Reading and editing a nanobody interface on a DUF1844 domain protein

Near the start of the target chain, a helix presents a methionine side chain to its partner: long, flexible, uncharged and greasy. Around it lie more nonpolar side chains, with acidic and basic residues farther out. A binder for this site has to cover the greasy center and cope with the charges at its rim. The target is a DUF1844 domain-containing protein from unclassified Candidatus Omnitrophota, and the binder is a nanobody, a single antibody domain that makes contact mainly through three loops, CDR1, CDR2 and CDR3.

Target sequence: MEASFSLFITGLMMEALLSLGELEHPVTHKKESNFQHAKLLIDTLEMLHKKTRNNLSKDEEEALNSVLYDLRMRFVSKVSEGDNK
Starting binder sequence: QVQLVESGGGLVQAGGSLRLSCAVSGRTSSIIPVGWFRQAPGKEREFVATIFWSVPIRLYADSVKGRFTISRDTAKNMVFLQMNSLKIEDTALYYCAVIVRYTGNYFDDPAYYDYWGQGTQVTVSS

Here is the predicted structure of the unmutated complex.
């Protein structure tokens, strides 16, 4: 597999999904959350979006925008679940 | 759990085309990437392509890039592999698989895929 921008951002996306409790941990097989770390990963992707402005292909731009949108929606949903006890 | 069923394999001449389908059923909220792998006789299972369910990201092995296209129909819970310009070297048993655990970005390693189909045979003749 060749290194690419899309492959790189999927790595960050997967770590954010883990921190949001969307994926099982590979050792414990449990879904656990760290919303502070999830926010840092989402903010990192936003920083990358700004740093790469006008330097992404159409496909790369669409991928990054979709990842940011998906993670932001999940973050809001997960934080709301934690508040509704 | 997740079940996967491949279909669409067959015999085709070199230069021809086939379209494989993967029906995915079961727990849907845990399915992030869906991948295609293949195994030729006497060889290890190798990566072909991966598509992410919720975002428009597609990854391909170098050997199939430009010839194969992975796609999905989320309403039908289906993943497809369009295979064009087929070569004799593409002859293999083709499997679809899913990841439900954190794996980093090892989407080309079969050891990190959690659920597998039984496979569909593709045979390319000269």

Residues are numbered sequentially along each chain shown. The methionine is target M14. In the starting model, binder Y102 and F107, both in CDR3, pack against it. From CDR2, binder F52 packs on target T10 and M13, V55 on M13, S66 and V67, P56 on E62 and S66, and I57 on T10 and A63. At one edge, binder F47, L59 and D108 touch target M1; at another, binder R27 and R101 approach target E24.

The structures and the effects of every edit were worked out by computation from modelled interfaces, not by experiment. Each mutant below is compared with the incumbent, the best design so far, and replaces it only if it ranks better. Try to guess each outcome from the edit before reading on.

1. The first mutant is I32Y, in CDR1. The predicted outcome of I32Y is no real change in binding to the target, so the incumbent stays. Binder I32 packs on target L17; the tyrosine packs on L23 instead. Nearby, binder I31 picks up target E22 and P33 picks up M14, while binder Y102 lets go of P26. One greasy contact is traded for another, which may be why the larger aromatic ring brings no advantage.

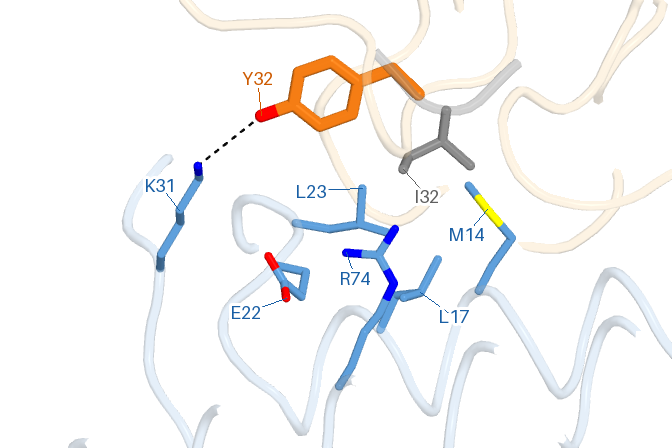
Close-up of I32Y, with the old side chain in gray, the new one in orange and target residues M14, L17, E22, L23, K31 and R74 in blue. Only one of the repeated predictions is pictured each time, with dashes for its possible hydrogen bonds; the description keeps to bonds found in a majority of the models.

2. Next comes Y102L, in the middle of CDR3. Compared with the incumbent, Y102L is predicted to produce looser binding, and it is set aside. Binder Y102 packs on target M14, E15, L18 and P26, and its backbone hydrogen-bonds to the backbone of E24. Leucine keeps only M14. It is still greasy, but it is smaller and has no aromatic ring, so it probably covers too little of this patch.

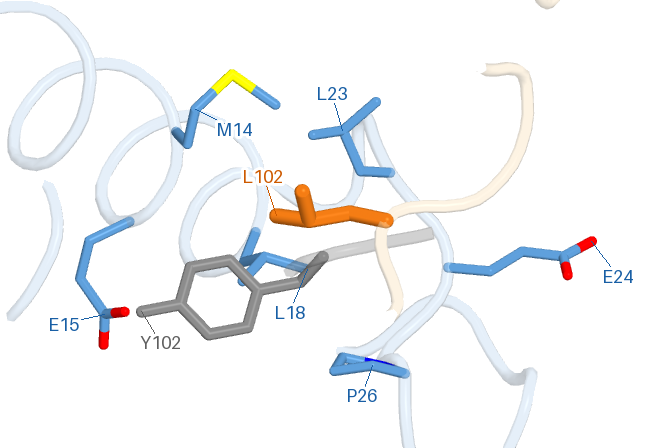
Close-up of Y102L, with target residues M14, E15, L18, L23, E24 and P26.

3. The third mutant is F52M, in CDR2. Engineered into the incumbent, F52M is predicted to preserve binding to the target; the incumbent is unchanged. Binder F52 packs on target T10 and M13, and methionine holds T10 but not M13. Binder I57 also loses T10, while P33 gains M14. Methionine is long and nonpolar like the side chain it replaces, which likely lets it stand in for the ring here.

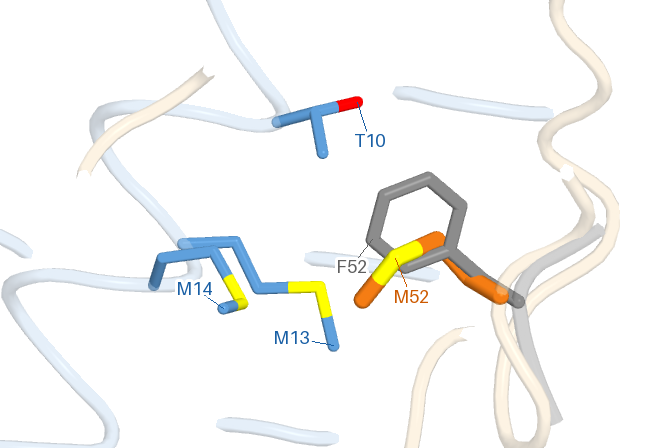
Close-up of F52M, with target residues T10, M13 and M14.

4. Y102R returns to the middle of CDR3. Introduced into the incumbent, Y102R produces a large predicted loss in binding to the target, and it is not kept. The model cannot place the arginine reliably, so no new contacts can be read. What the incumbent has there is a tyrosine against M14, E15, L18 and P26. A positive charge probably sits badly among the nonpolar members of that group, and the acidic E15 and E24 nearby do not appear to compensate.

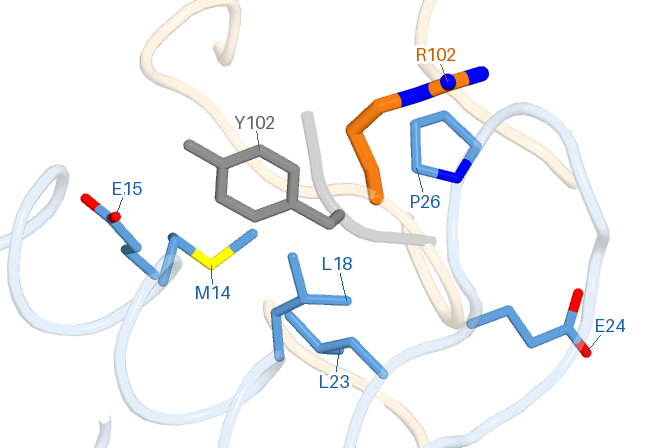
Close-up of Y102R, with the variant laid onto the earlier design's pose and target residues M14, E15, L18, L23, E24 and P26.

5. F107V shortens a side chain farther along CDR3. For the F107V mutant, the predicted binding affinity holds steady, and the incumbent remains. Binder F107 packs on target L7, T10 and M14; valine makes no lasting contact with any of them. Meanwhile, binder N105 forms hydrogen bonds to the backbone of L7 and to T10. Those polar contacts may offset the lost packing.

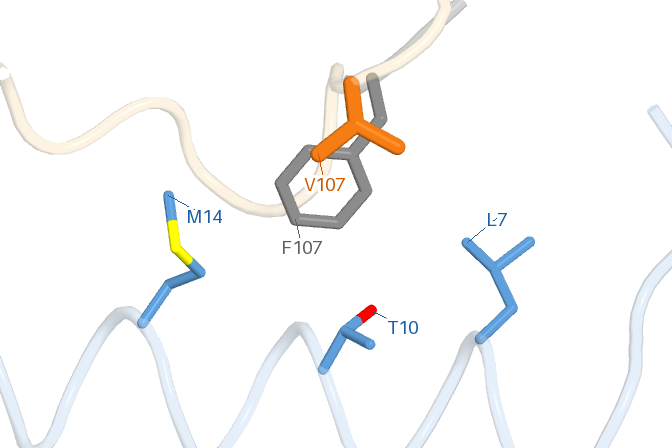
Close-up of F107V, with target residues L7, T10 and M14.

6. Two CDR3 edits come together in V100R + N105Y. The predicted outcome of V100R + N105Y is no real change in binding to the target, so neither edit is carried forward. At position 100, valine and arginine alike only graze target L23 and E24. At position 105, asparagine packs on L7, whereas tyrosine spreads over L7, F8 and G11. The wider contact brings no net benefit, and the contacts do not say why.

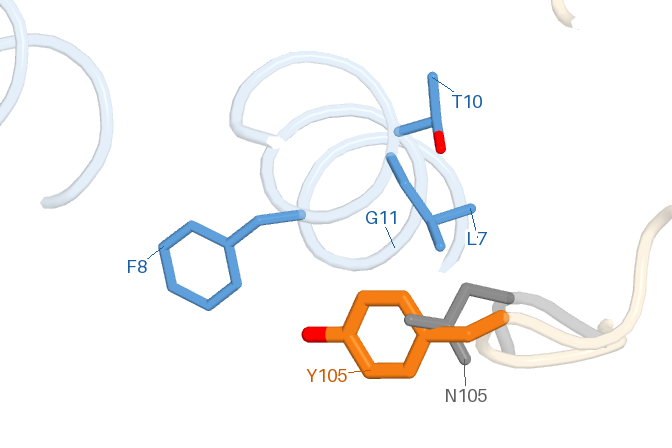
Close-up of N105Y, with target residues L7, F8, T10 and G11.

7. S54K places a long, positively charged side chain in CDR2. Compared with the incumbent, S54K is predicted to produce looser binding, and it is dropped. Binder S54 lies at the fringe, just within reach of target D70 and R74. The lysine ends up near R74, a like charge, and repulsion between the two is a plausible cause. Neighboring contacts thin out as well: binder V55 loses S66, P56 loses E62 and Y102 loses E15.

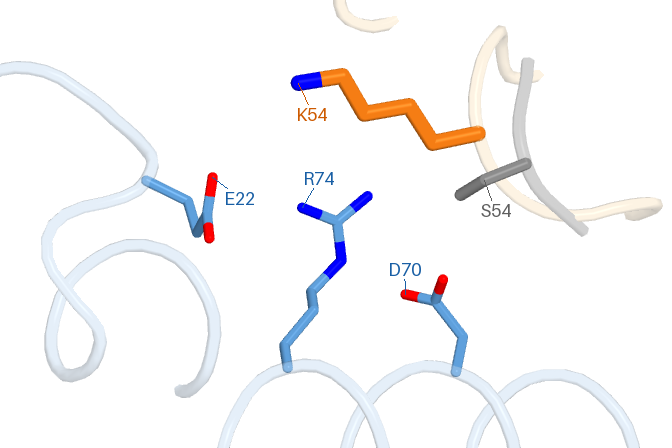
Close-up of S54K, with target residues E22, D70 and R74.

8. The next mutant, F52K + D108E, changes CDR2 and CDR3 at once. Engineered into the incumbent, F52K + D108E is predicted to loosen binding to the target by a large margin, and the incumbent stands. Binder F52 packs on target T10 and M13, and D108 on M1; neither replacement is placed reliably in the model. Glutamate keeps the charge of aspartate, while lysine puts a charge where a greasy ring was. The lysine is the likelier culprit, but the pair was never separated.

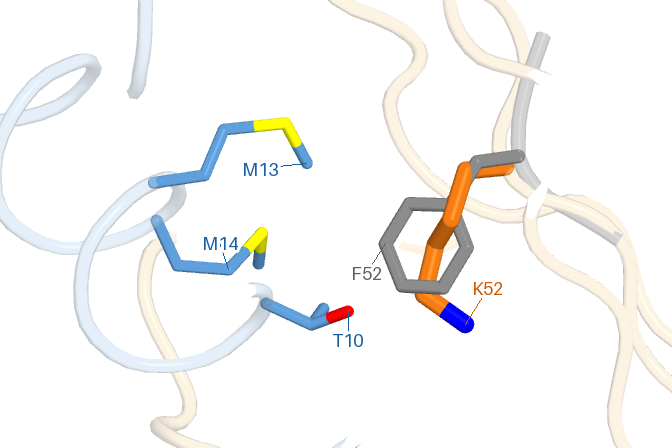
Close-up of F52K, with target residues T10, M13 and M14.

9. I32E + I57N makes one site in CDR1 and one in CDR2 more polar. Introduced into the incumbent, I32E + I57N produces a predicted loss in binding to the target, and neither edit is kept. Binder E32 now packs on target M14 rather than L17. Binder N57 hydrogen-bonds to T10, where isoleucine packed on T10 and A63. Exchanging greasy packing for polar groups probably costs more than the one hydrogen bond returns, though the share of each edit is unknown.

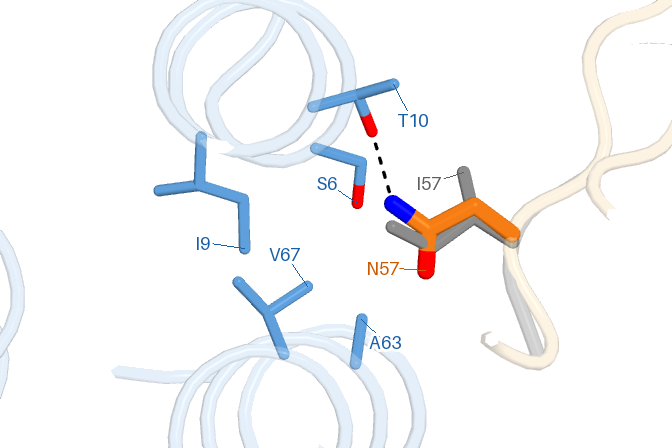
Close-up of I57N, with target residues S6, I9, T10, A63 and V67.

10. F52Y + Y102F adds a hydroxyl group in CDR2 and removes one in CDR3. For the F52Y + Y102F mutant, the predicted binding affinity declines sharply, and the incumbent stays. Both edits keep an aromatic ring, yet the model places neither new side chain reliably. The contacts therefore cannot explain the size of the drop or assign it to one edit. The lesson is that a small chemical change is not always a small change in the prediction.

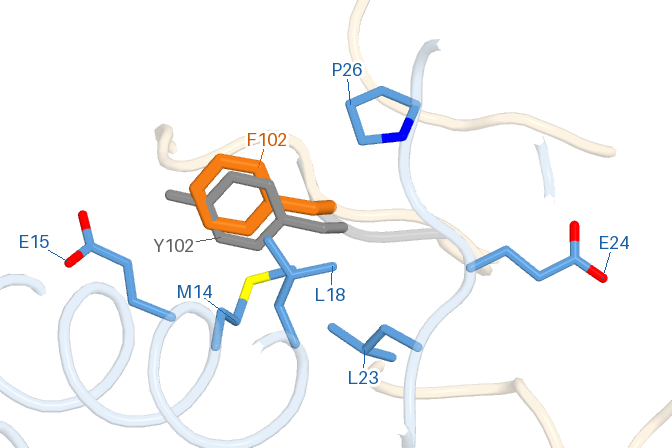
Close-up of Y102F, with target residues M14, E15, L18, L23, E24 and P26.

11. S54M + Y102W enlarges one side chain in CDR2 and one in CDR3. The predicted outcome of S54M + Y102W is a loss of binding to the target, and both edits are discarded. Binder M54 now packs on target R74. Binder W102 keeps M14, E15 and L18 but loses P26 and the backbone hydrogen bond to E24. Binder I57 also gives up T10, and F107 gives up M14. The bulk of tryptophan may disturb its neighbors, but S54M could share the blame.

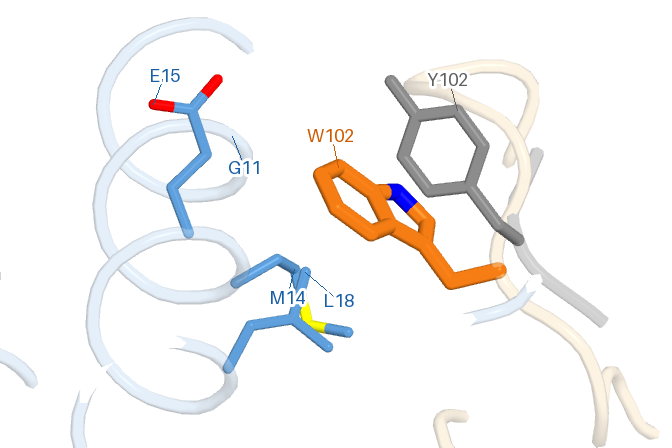
Close-up of Y102W, with the old binder laid onto the new pose and target residues G11, M14, E15 and L18.

12. R27Y removes a positive charge from CDR1. Compared with the incumbent, R27Y is predicted to produce equivalent binding, so the incumbent does not change. Binder R27 forms a salt bridge with target E24, and the tyrosine makes no lasting contact at all. Elsewhere, the side chain of binder N105 gains a hydrogen bond to the backbone of L7. The salt bridge looks attractive on paper but seems to contribute little to the predicted binding.

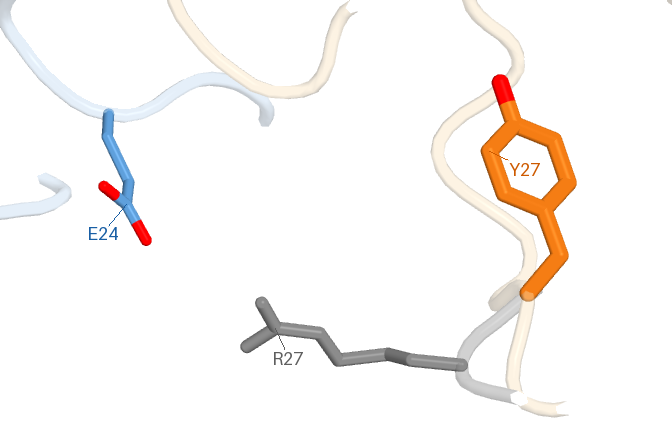
Close-up of R27Y, with target residue E24.

13. I32M + S54D pairs a CDR1 edit with a CDR2 edit. Engineered into the incumbent, I32M + S54D is predicted to preserve binding to the target, and neither edit is adopted. Binder M32 has no lasting contact, where I32 packed on L17. Binder D54 forms a salt bridge with target R74 but also sits close to D70, which carries the same charge as itself. Attraction and repulsion may roughly cancel. The side chain of binder N105 gains hydrogen bonds to the backbones of L7 and G11.

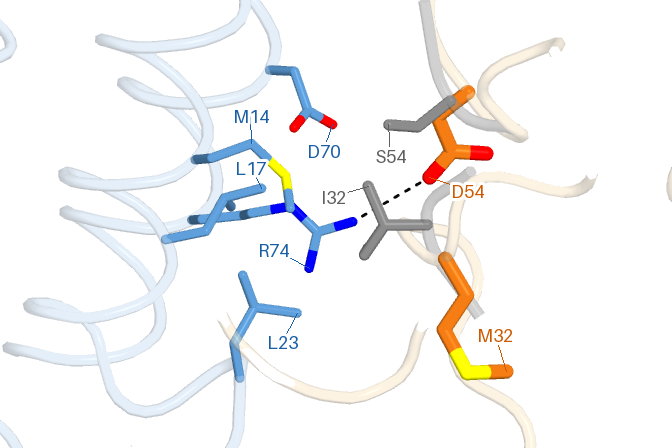
Close-up of I32M and S54D, with target residues M14, L17, L23, D70 and R74.

14. P56I + R101K edits CDR2 and CDR3. Introduced into the incumbent, P56I + R101K produces a predicted gain in binding to the target, and both edits are carried forward in a new incumbent. Binder I56 still packs on target S66, and its backbone now hydrogen-bonds there too, though packing on E62 is gone. Binder K101 leaves E24 and only brushes M14. Binder Y102 trades its backbone bond with E24 for a hydrogen bond to E15, and N105 bonds to T10 and the backbone of L7. The new bond at S66 may help, but the two edits are not separated.

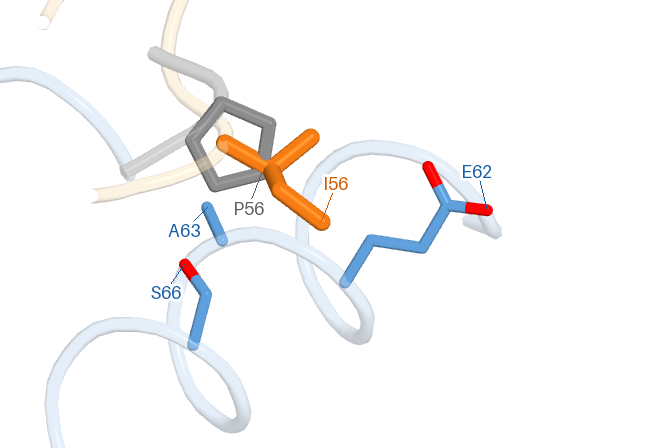
Close-up of P56I, with target residues E62, A63 and S66.

15. T28I + F107Y, in CDR1 and CDR3, is built on that new incumbent. For the T28I + F107Y mutant, the predicted binding affinity improves, and both edits are carried forward. Position 28 has no lasting target contact before or after. Binder F107 packs on target T10 and M14; Y107 keeps only T10. Binder I57 gains M13 and V67, and I56 gains E62, while Y102 loses E15. The extra greasy packing by I57 may contribute, but credit cannot be divided between the edits.

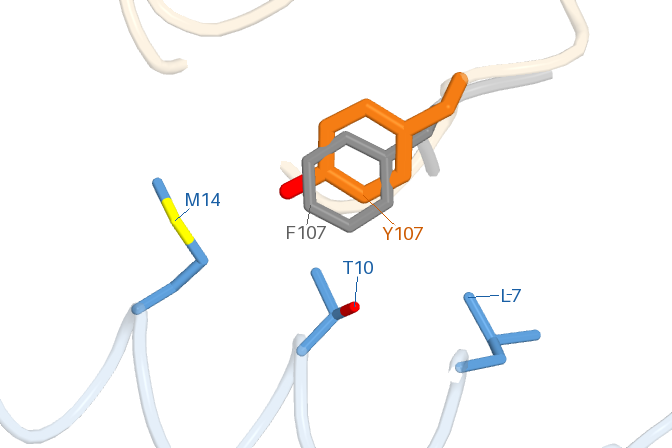
Close-up of F107Y, with target residues L7, T10 and M14.

16. R58K swaps one positive charge for another in CDR2. The predicted outcome of R58K is no real change in binding to the target, so R58 stays. In the incumbent, binder R58 forms salt bridges with target D59 and E62. The lysine only skims S6 and E62. Keeping a positive charge near these acidic residues may be enough, even without the closer pairing.

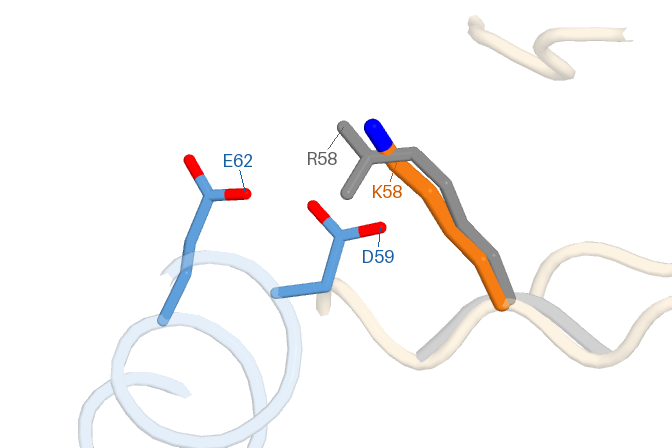
Close-up of R58K, with target residues D59 and E62.

17. I56L revisits CDR2 with a single edit. Compared with the incumbent, I56L is predicted to produce tighter binding, and L56 is carried forward in a new incumbent. Binder I56 packs on target E62 and S66, with a backbone hydrogen bond to S66. Leucine keeps both contacts with S66 and gives up E62. The two side chains have the same size and greasiness and differ only in shape, so the listed contacts do not account for the gain.

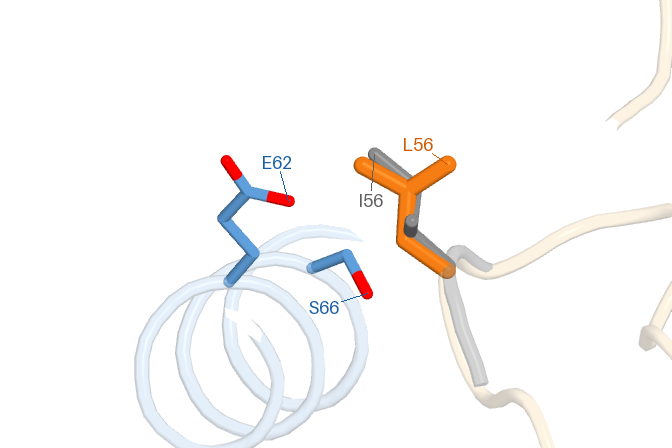
Close-up of I56L, with target residues E62 and S66.

18. T103V replaces a polar side chain in CDR3 with a nonpolar one of similar size. Engineered into the incumbent, T103V is predicted to preserve binding to the target, and T103 is retained. Threonine lightly touches target P26, and valine lightly touches M14. Binder N105 also gains packing on L7. A side chain with so little contact probably has little influence either way.

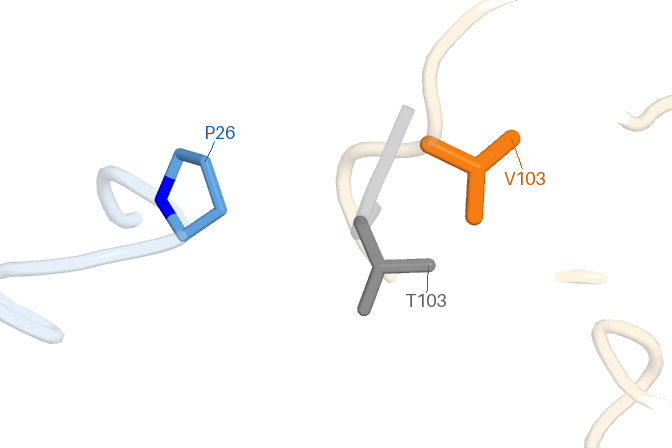
Close-up of T103V, with target residue P26.

The overall best is the design carrying T28I, P56L, R101K and F107Y, and it is predicted to bind far better than the start.

Final binder sequence: QVQLVESGGGLVQAGGSLRLSCAVSGRISSIIPVGWFRQAPGKEREFVATIFWSVLIRLYADSVKGRFTISRDTAKNMVFLQMNSLKIEDTALYYCAVIVKYTGNYYDDPAYYDYWGQGTQVTVSS

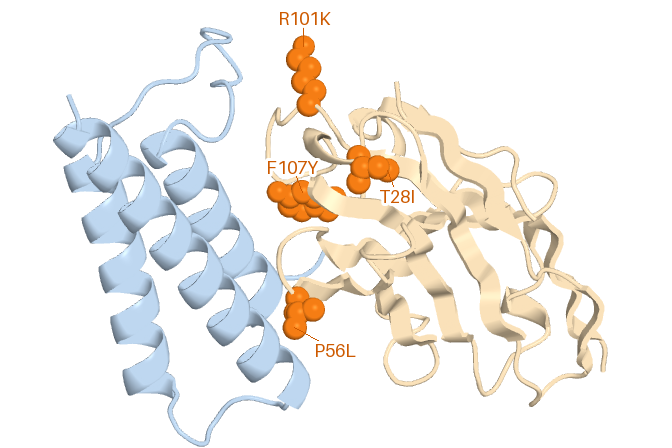
The whole final complex, with the target in pale blue, the binder in pale orange and the side chains that differ from the start as orange spheres.

What does this target want from a binder? Above all, the predictions favor a tyrosine at binder position 102, set against target M14, L18, L23 and P26. Leucine and arginine each rank lower there on their own, and phenylalanine and tryptophan appear only in losing pairs.

CDR2 supplies the other half of the interface. Position 52 calls for a large nonpolar side chain facing T10 and M13: methionine matches phenylalanine, while lysine and tyrosine occur only in pairs that fall far behind. Position 56 favors leucine over isoleucine beside S66, the clearest single-edit gain. Position 57 probably wants to stay greasy against T10, M13 and V67, though asparagine was tried only alongside I32E. V55 packs on M13, S66, V67 and D70 but was never varied.

Position 107 is more forgiving. Valine holds even, and tyrosine, packing on L7 and T10, arrived in a winning pair. At the M1 edge, F47, L59 and D108 make contacts worth keeping, though none was tested alone.

The charged rim offers less than it seems to. Losing the salt bridge from R27 costs nothing in the prediction, and R58 can become lysine. What the predictions advise against is a positive charge at position 54, near R74, or at position 102, in the greasy center. Fill the center first, then keep like charges apart at the edge.